# Tuning an Antibody Fv Against a Stress Responsive A/B Barrel Domain

## The surface under the binder

The target is a Stress Responsive A/B Barrel Domain from Bauldia. The binder covers a mostly helical face of it, plus a short loop at one edge. The binder is an antibody Fv, with a heavy and a light chain, and residues are numbered sequentially along each chain as shown.

Target sequence: MHTHTVFFWLKDDVDESGSEAFWKGLDLLTREPHVRDRRIGKPAATSRDVVDSTYACAIVLRFDDLSDHDAYQVSDEHQAFLDACLGMISRVQVYDVAETD

Starting binder sequence: VH: QVQLLESGAVLARPGTSVKISCKASGFNIIFYVFHWVKQRPGQGLEWIGGNLPILGLKMYDPKFQGRVTITADTSTSTVFMELSSLRSEDTAVYYCARSYAGSLGYWGQGTLVTVSS VL: DIQMTQSPSSLSASVGDRVTITCKASQDIYDRLSWYQQKPEKAPKSLIYYADFLQDGVPSRFSGSGSGTDYTLTISSLQPEDFATYYCLQSLDLPRTFGGGTKVEIK

The predicted pose of the binder on its target:
């Protein structure tokens, strides 16, 4: 099992309609057929020092294996997301987790 | 205008290597998936592999794994495919292509590689 | 690997005929299928993407249909310039795989 976690920061000039377009872009992206489970959200209302709440959106995606993850990364859905949404992104942070079991 | 210009035809000896270039214009290559496609004389199309430069991701058909290397140089807006240990069955036209709207929407003109025995 | 079975391998037809070409995938490909036209000594040209969307600049006599494992390219009224070989491509899984091609000859 491969877990792909991504945090997105948006550019300062992205307004409410841009935010809605970005959210729609993530919804379409994460419906790619190799995605077994998807979580999409925004920062939870927590405030401990170790909590980074500065991102705008997060996704957590689960794949059967790395091969399925790679197929997702080069999918039409992923390219469409880049075409539509990349211009709104100021920063991306990714954590890829291979299950130890 | 999006354009892909491949390097010129190559005449090569068996056991050597060839490196084909695909120079892109009209877009930033880092953000797009590139593909390489082989076509032997009178035969169909065969996918070799591809890459997505922003992720450093490279993909190969297992039939070509170990003999093909795909690279990108963003400073020159060029994608490369190197095929090593050339054999007579490697005689073919090699196309580069870029994804667009769910297909291989942009194609290079093709590079003829002839492997003489 | 997903195998793509394209049929027929060749056909002959007259100008004005309706032509159909099929591709069958070895598993569901979720409409991740595109169609290409290739004329002799030229690079392929994209016609149809995502099973049924017409690429920019492609004449409306070309159409795509199908879902699941079964996909069809239709030329509603064959023209002399449609003499070519046609290929399908699945873009769901790696490796990408083409159909074997269909050569269309004009009588």

On the helices, the covered target residues include D70, V74, Q79 and L86, with acidic D76 and E77 among them. The loop contributes E32, P33 and H34. The heavy chain lies mainly over the helices, while the light chain reaches both the helices and the loop.

Every structure here is modelled, and every binding effect is a computed estimate from a model's view of the interface; nothing is measured in a laboratory. Each mutant is compared with the baseline, the best design so far, which at first is the starting binder.

## The heavy chain over the helices

The first mutant carries two heavy-chain mutations, L to A at position 57 and S to T at position 103. With L57A and S103T, the predicted affinity of the binder for the target falls, so the baseline stays. In the baseline, heavy L57 in CDR-H2 rests against target D70 and Q73, while S103 in CDR-H3 has no lasting contact. Neither new side chain settles into a clear position. Alanine is much smaller than leucine, which may cost contact, but the two mutations are not separated here.

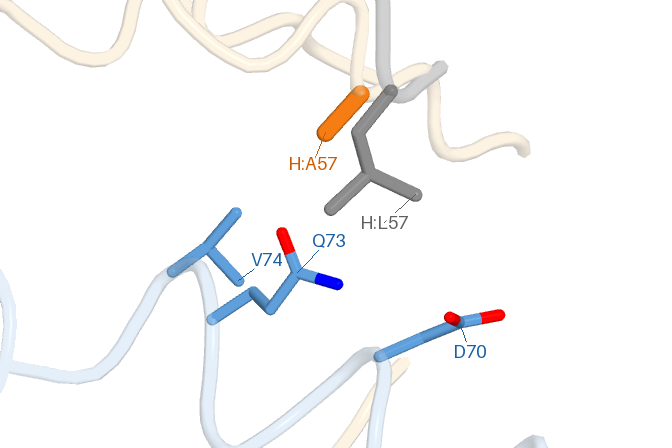
Heavy L57A beside target D70, Q73 and V74, with the old side chain in gray, the new one in orange and the target's residues in blue. Each close-up shows one of several predicted models, with close polar atoms joined by dashes; the text counts only contacts that most of the models share.

The next mutation is Y to R at position 32 of the heavy chain, in CDR-H1. The Y32R mutant is predicted to bind the target as well as the baseline, which is kept. Y32 lies against target Q79; R32 instead forms a salt bridge with target D83. Perhaps the new charge pairing roughly pays for the lost aromatic contact.

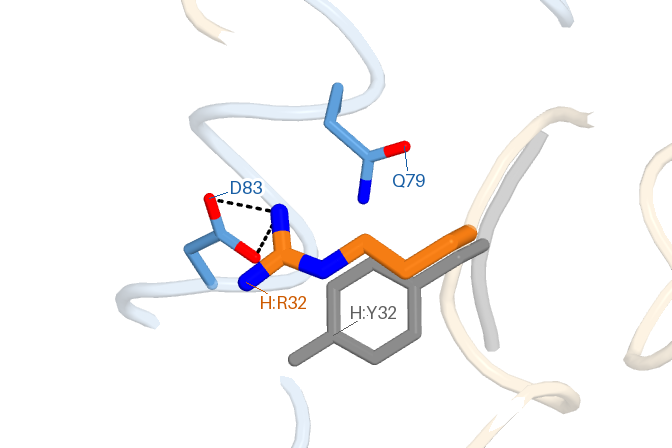
Heavy Y32R beside target Q79 and D83.

Two mutations in CDR-H1 come together: F to L at position 31 and V to P at position 33, both in the heavy chain. Introducing them into the binder decreases its predicted affinity for the target, and the baseline is unchanged. F31 makes a backbone hydrogen bond to target Q79 and covers L86 with its side chain, while V33 touches V74. The model places neither replacement clearly. Loss of the aromatic ring at position 31 may contribute, but the pair cannot be split.

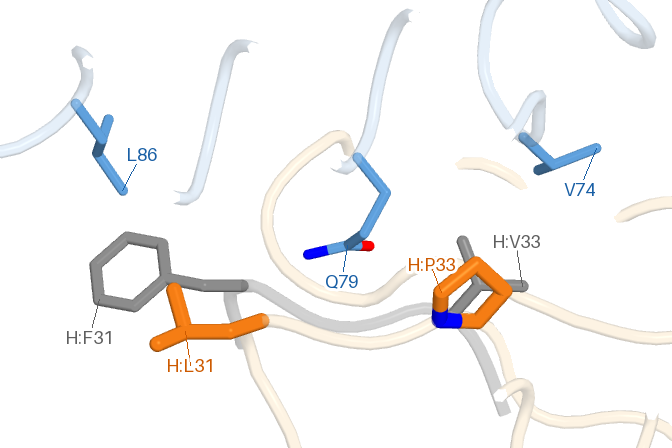
Heavy F31L and V33P beside target V74, Q79 and L86.

In CDR-H3, the heavy chain changes from A to K at position 101. Binder with A101K — predicted to be a stronger hit than the baseline, so it becomes the new baseline. Neither A101 nor K101 holds a steady contact with the target, so the contacts do not explain the gain. A general attraction between lysine's positive charge and the acidic target surface is one possibility.

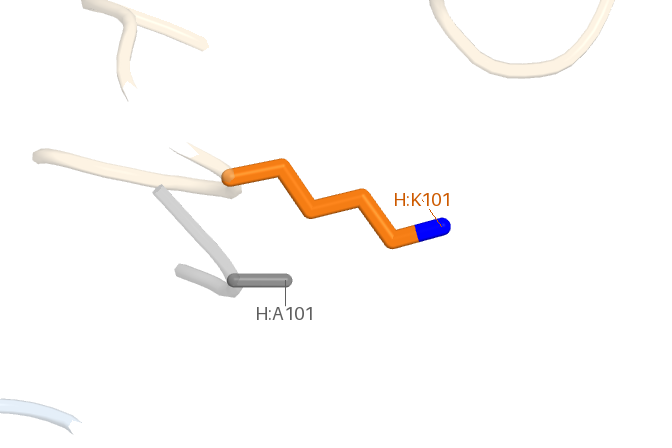
Heavy A101K, with no target residue close enough to be drawn.

Back in CDR-H2, the mutation is L to Y at position 55 of the heavy chain. Curator note — with L55Y in place, the binder plausibly binds the target worse, by the model's estimate, and the baseline remains. L55 rests on target Q73. Y55 keeps that contact and adds one with H78, so the count of neighbours is not the problem. The larger, more polar tyrosine may simply suit this spot less well than leucine.

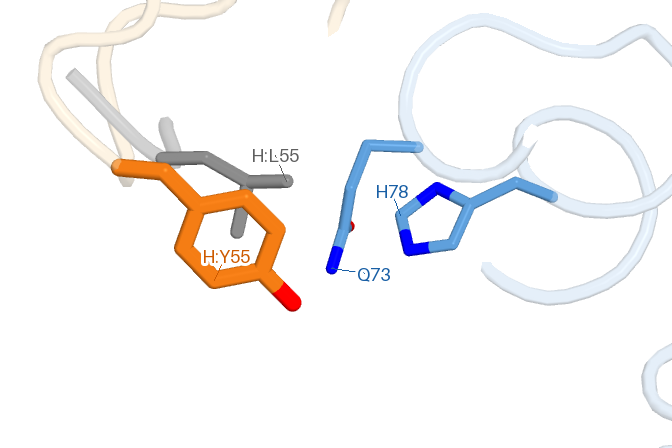
Heavy L55Y beside target Q73 and H78.

At position 33 of the heavy chain, V now changes to R on its own. Comment attached to V33R: it seems to hurt binding badly, as far as the prediction goes, and it is not carried forward. V33 makes a compact hydrophobic contact with target V74, whereas R33 has no clear placement. A long, charged side chain is probably a poor replacement for a small, greasy one beside another valine.

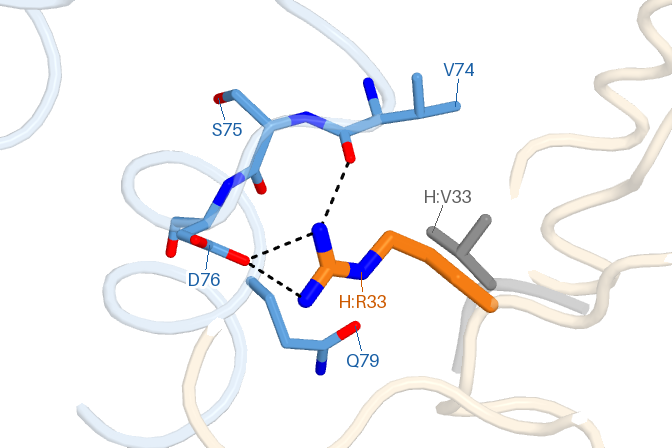
Heavy V33R beside target V74, S75, D76 and Q79.

## Light-chain CDR-L1, between loop and helix

The light chain changes from R to M at position 32. With R32M, the predicted affinity of the binder for the target falls sharply, and the baseline stays. R32 does two jobs: it lies against target P33 in the loop and forms a salt bridge with E77 on the helix. M32 finds no clear position. Methionine is also long, but it has no charge to offer E77, which likely accounts for much of the loss.

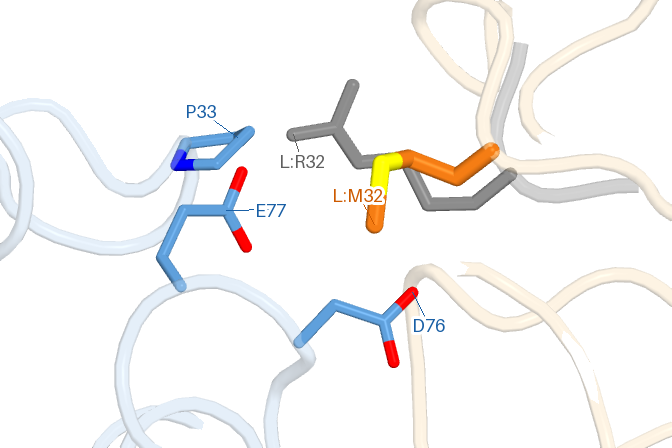
Light R32M beside target P33, D76 and E77.

The same light-chain residue then changes from R to N at position 32. The R32N mutant is predicted to bind the target far less tightly than the baseline, which is kept. Asparagine is polar, yet the model does not place it clearly, and the contacts with P33 and E77 go. Polarity without a positive charge seems not to be enough here.

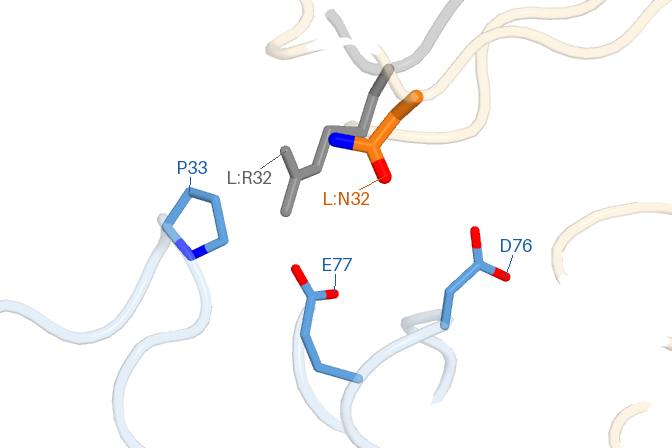
Light R32N beside target P33, D76 and E77.

A third replacement at this position is R to A at position 32 of the light chain. Introducing R32A into the binder greatly decreases its predicted affinity for the target, so the baseline is unchanged. A32 is small and uncharged, and the model cannot settle it against P33 or E77. Across methionine, asparagine and alanine, the shared deficit is the missing positive charge.

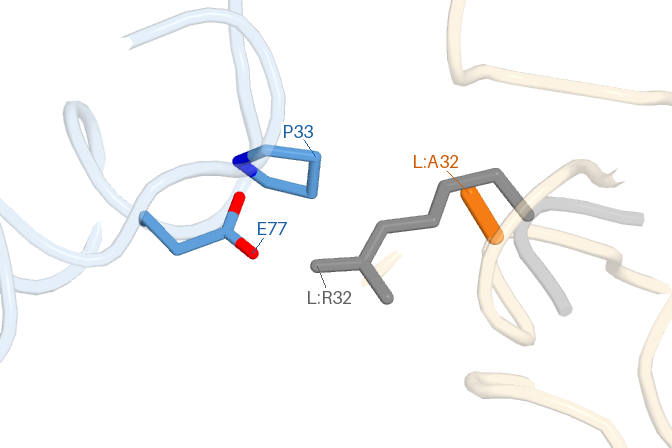
Light R32A beside target P33 and E77.

## Heavy-chain CDRs and the tip of CDR-L3

Heavy-chain position 32 returns with a different mutation, Y to H. Binder with Y32H — predicted to be a comparable hit to the baseline, which stays in place. H32 makes only faint contact with target Q79, where Y32 rests firmly. As with arginine here, the prediction hardly moves, so this position probably contributes little that depends on tyrosine itself.

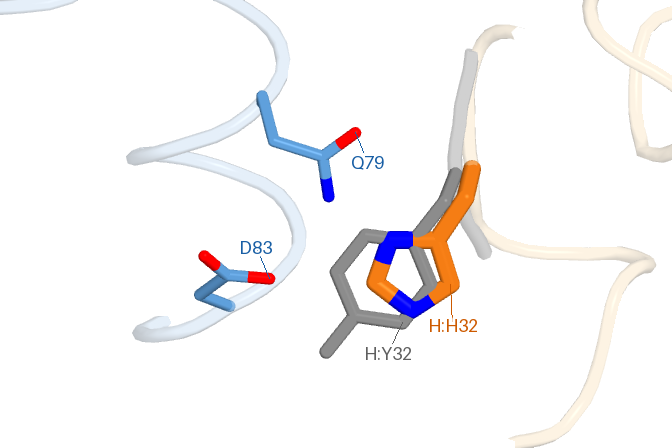
Heavy Y32H beside target Q79 and D83.

In CDR-L3, the light chain changes from D to N at position 93. Curator note — with D93N in place, the binder plausibly binds the target better, according to the model, and this mutant becomes the baseline. Both D93 and N93 hydrogen-bond to target H34. The difference is charge: D93 sits close to target D68, also negative, and asparagine probably relieves that repulsion. The gain comes even though light R96 loses its hydrogen bond to the backbone of target V74.

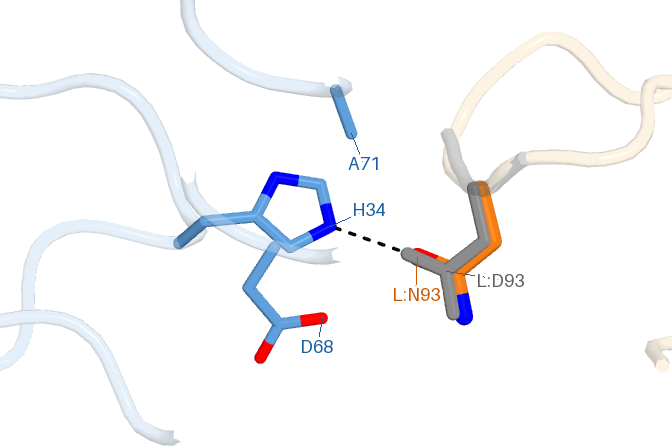
Light D93N beside target H34, D68 and A71.

Position 55 of the heavy chain is tried again, this time L to T. Comment attached to L55T: it seems to hurt binding severely in the prediction, and the baseline is kept. T55 still touches target Q73 and even adds a hydrogen bond to it. Elsewhere, heavy L52 gains contact with target L82, and light R96 regains its hydrogen bond to the V74 backbone. These gains do not rescue the mutant; the loss of leucine's larger hydrophobic side chain may outweigh them.

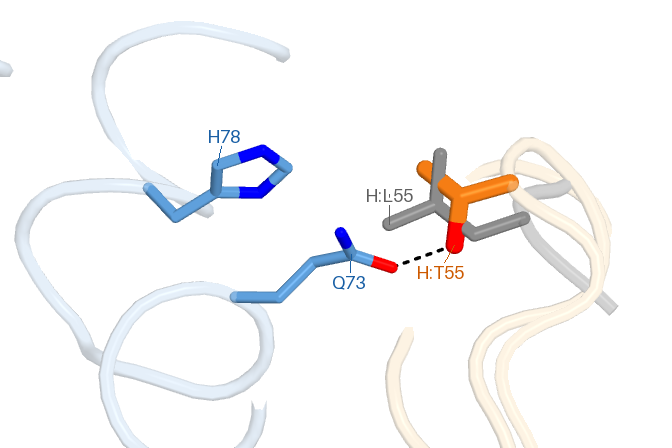
Heavy L55T beside target Q73 and H78.

Position 33 of the heavy chain also gets another mutation, V to Y. With V33Y, the predicted affinity of the binder for the target falls steeply, and the baseline remains. Y33 still touches target V74, but heavy L57 loses its contact with D70. Tyrosine's bulk may disturb the neighbouring packing, since keeping the V74 contact is clearly not sufficient.

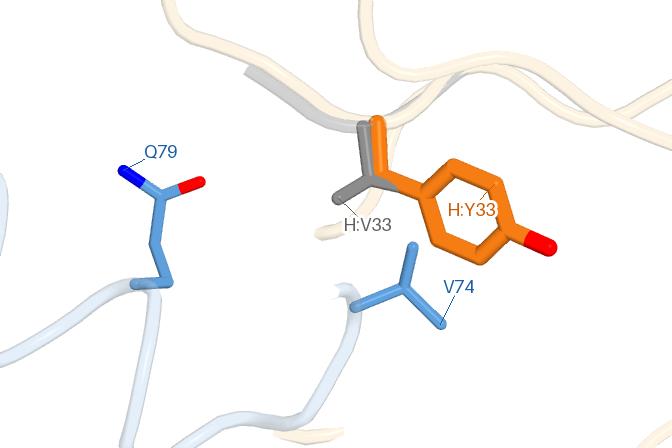
Heavy V33Y beside target V74 and Q79.

## CDR-L3 against the P33–H34 loop

Two mutations arrive together: I to T at position 30 of the heavy chain, and L to F at position 92 of the light chain. The I30T and L92F mutant is predicted to bind the target more tightly than the baseline, and takes its place. Heavy position 30 has no steady target contact before or after. Light position 92 touches target P33 and H34 both as leucine and as phenylalanine. The aromatic ring may suit these two residues better, but this mutant alone cannot assign the gain.

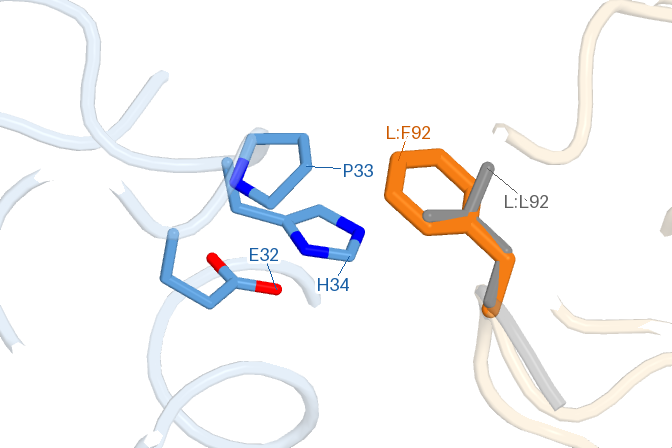
Light L92F beside target E32, P33 and H34.

With heavy T30 now in the baseline, light position 92 changes alone, from F to T. Introducing F92T into the binder greatly decreases its predicted affinity for the target, and the baseline stays. T92 loses P33 and only grazes H34 and A71. Threonine is probably too small to fill the space that phenylalanine covers.

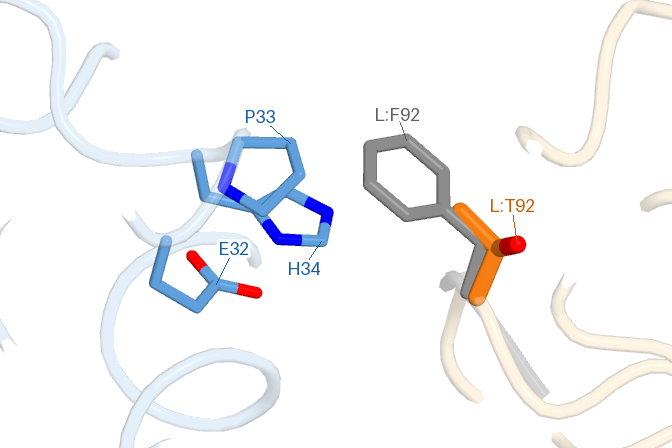
Light F92T beside target E32, P33 and H34.

Further along CDR-L3, the light chain changes from R to W at position 96. Binder with R96W — predicted to be a weaker hit than the baseline, which is unchanged. In this baseline R96 touches target V74 only lightly, and W96 does the same. The contacts therefore leave the loss unexplained.

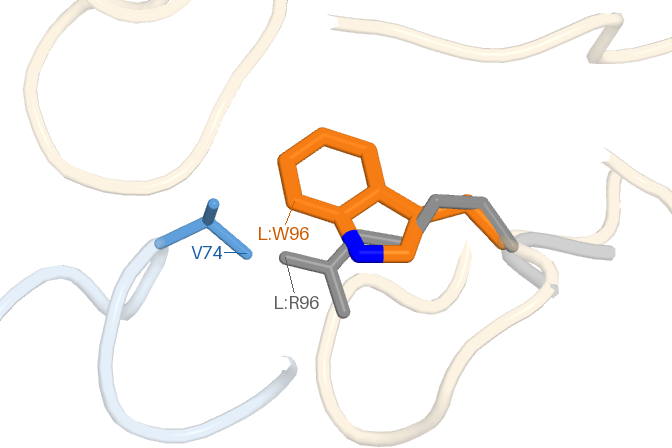
Light R96W beside target V74.

Another pair combines M to L at position 59 of the heavy chain with F to Q at position 92 of the light chain. Curator note — with M59L and F92Q in place, the binder plausibly binds the target far worse, on the model's reckoning, so the baseline is kept. L59 keeps M59's contact with target V74 and adds D70. Q92 gains a backbone hydrogen bond to H34 but loses P33, and light Y30 also lets go of P33. The missing aromatic ring is a likely contributor, though the pair leaves its share uncertain.

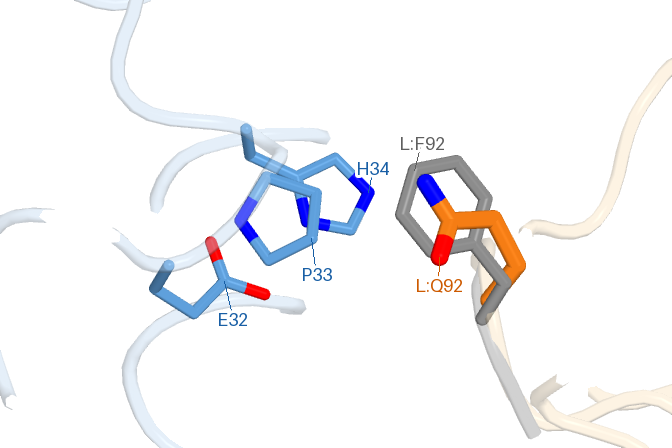
Light F92Q beside target E32, P33 and H34.

## The assembled interface

The last baseline is the best design overall. It carries heavy I30T and A101K with light L92F and D93N, and its predicted binding is far better than that of the starting binder.

Final binder sequence: VH: QVQLLESGAVLARPGTSVKISCKASGFNITFYVFHWVKQRPGQGLEWIGGNLPILGLKMYDPKFQGRVTITADTSTSTVFMELSSLRSEDTAVYYCARSYKGSLGYWGQGTLVTVSS VL: DIQMTQSPSSLSASVGDRVTITCKASQDIYDRLSWYQQKPEKAPKSLIYYADFLQDGVPSRFSGSGSGTDYTLTISSLQPEDFATYYCLQSFNLPRTFGGGTKVEIK

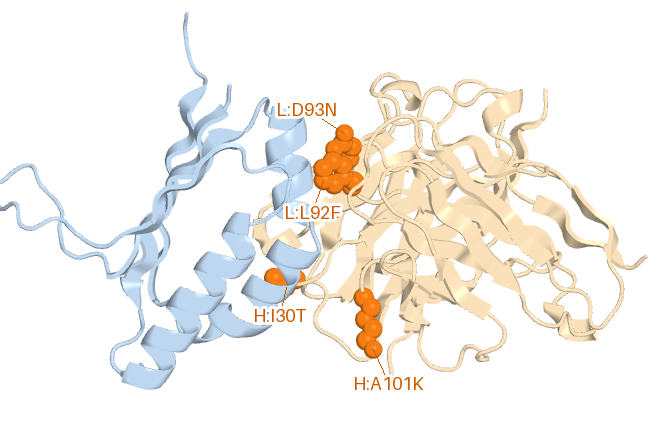
The whole final complex, with the target in pale blue, the binder in pale orange and the side chains that differ from the start as orange spheres.

## What this target wants from a binder

The predictions favor a positive charge at light position 32, where arginine meets both E77 and P33; no uncharged replacement tried there holds up. At light position 92 they favor a broad aromatic side chain against P33 and H34, and small threonine fares badly. How much phenylalanine improves on leucine stays open, because that change came with I30T. At light position 93, a neutral residue that can still hydrogen-bond to H34 is favored over a negative one near D68.

On the heavy chain, position 33 favors compact, hydrophobic valine against V74, and large side chains are best avoided. Position 55 favors leucine over Q73, even when a replacement gains contacts. Keeping F31 and L57 looks sensible, but their replacements were tested only in pairs. Position 32 is tolerant in the predictions, accepting tyrosine, arginine or histidine about equally.

Lysine at heavy position 101 and arginine at light position 96 are also favored, for reasons the contacts do not settle. The broader lesson the predictions favor is to match charge and size to the local surface: consider positive charge near the acidic helices, avoid negative charge beside D68, and do not assume that an extra contact will raise the predicted affinity.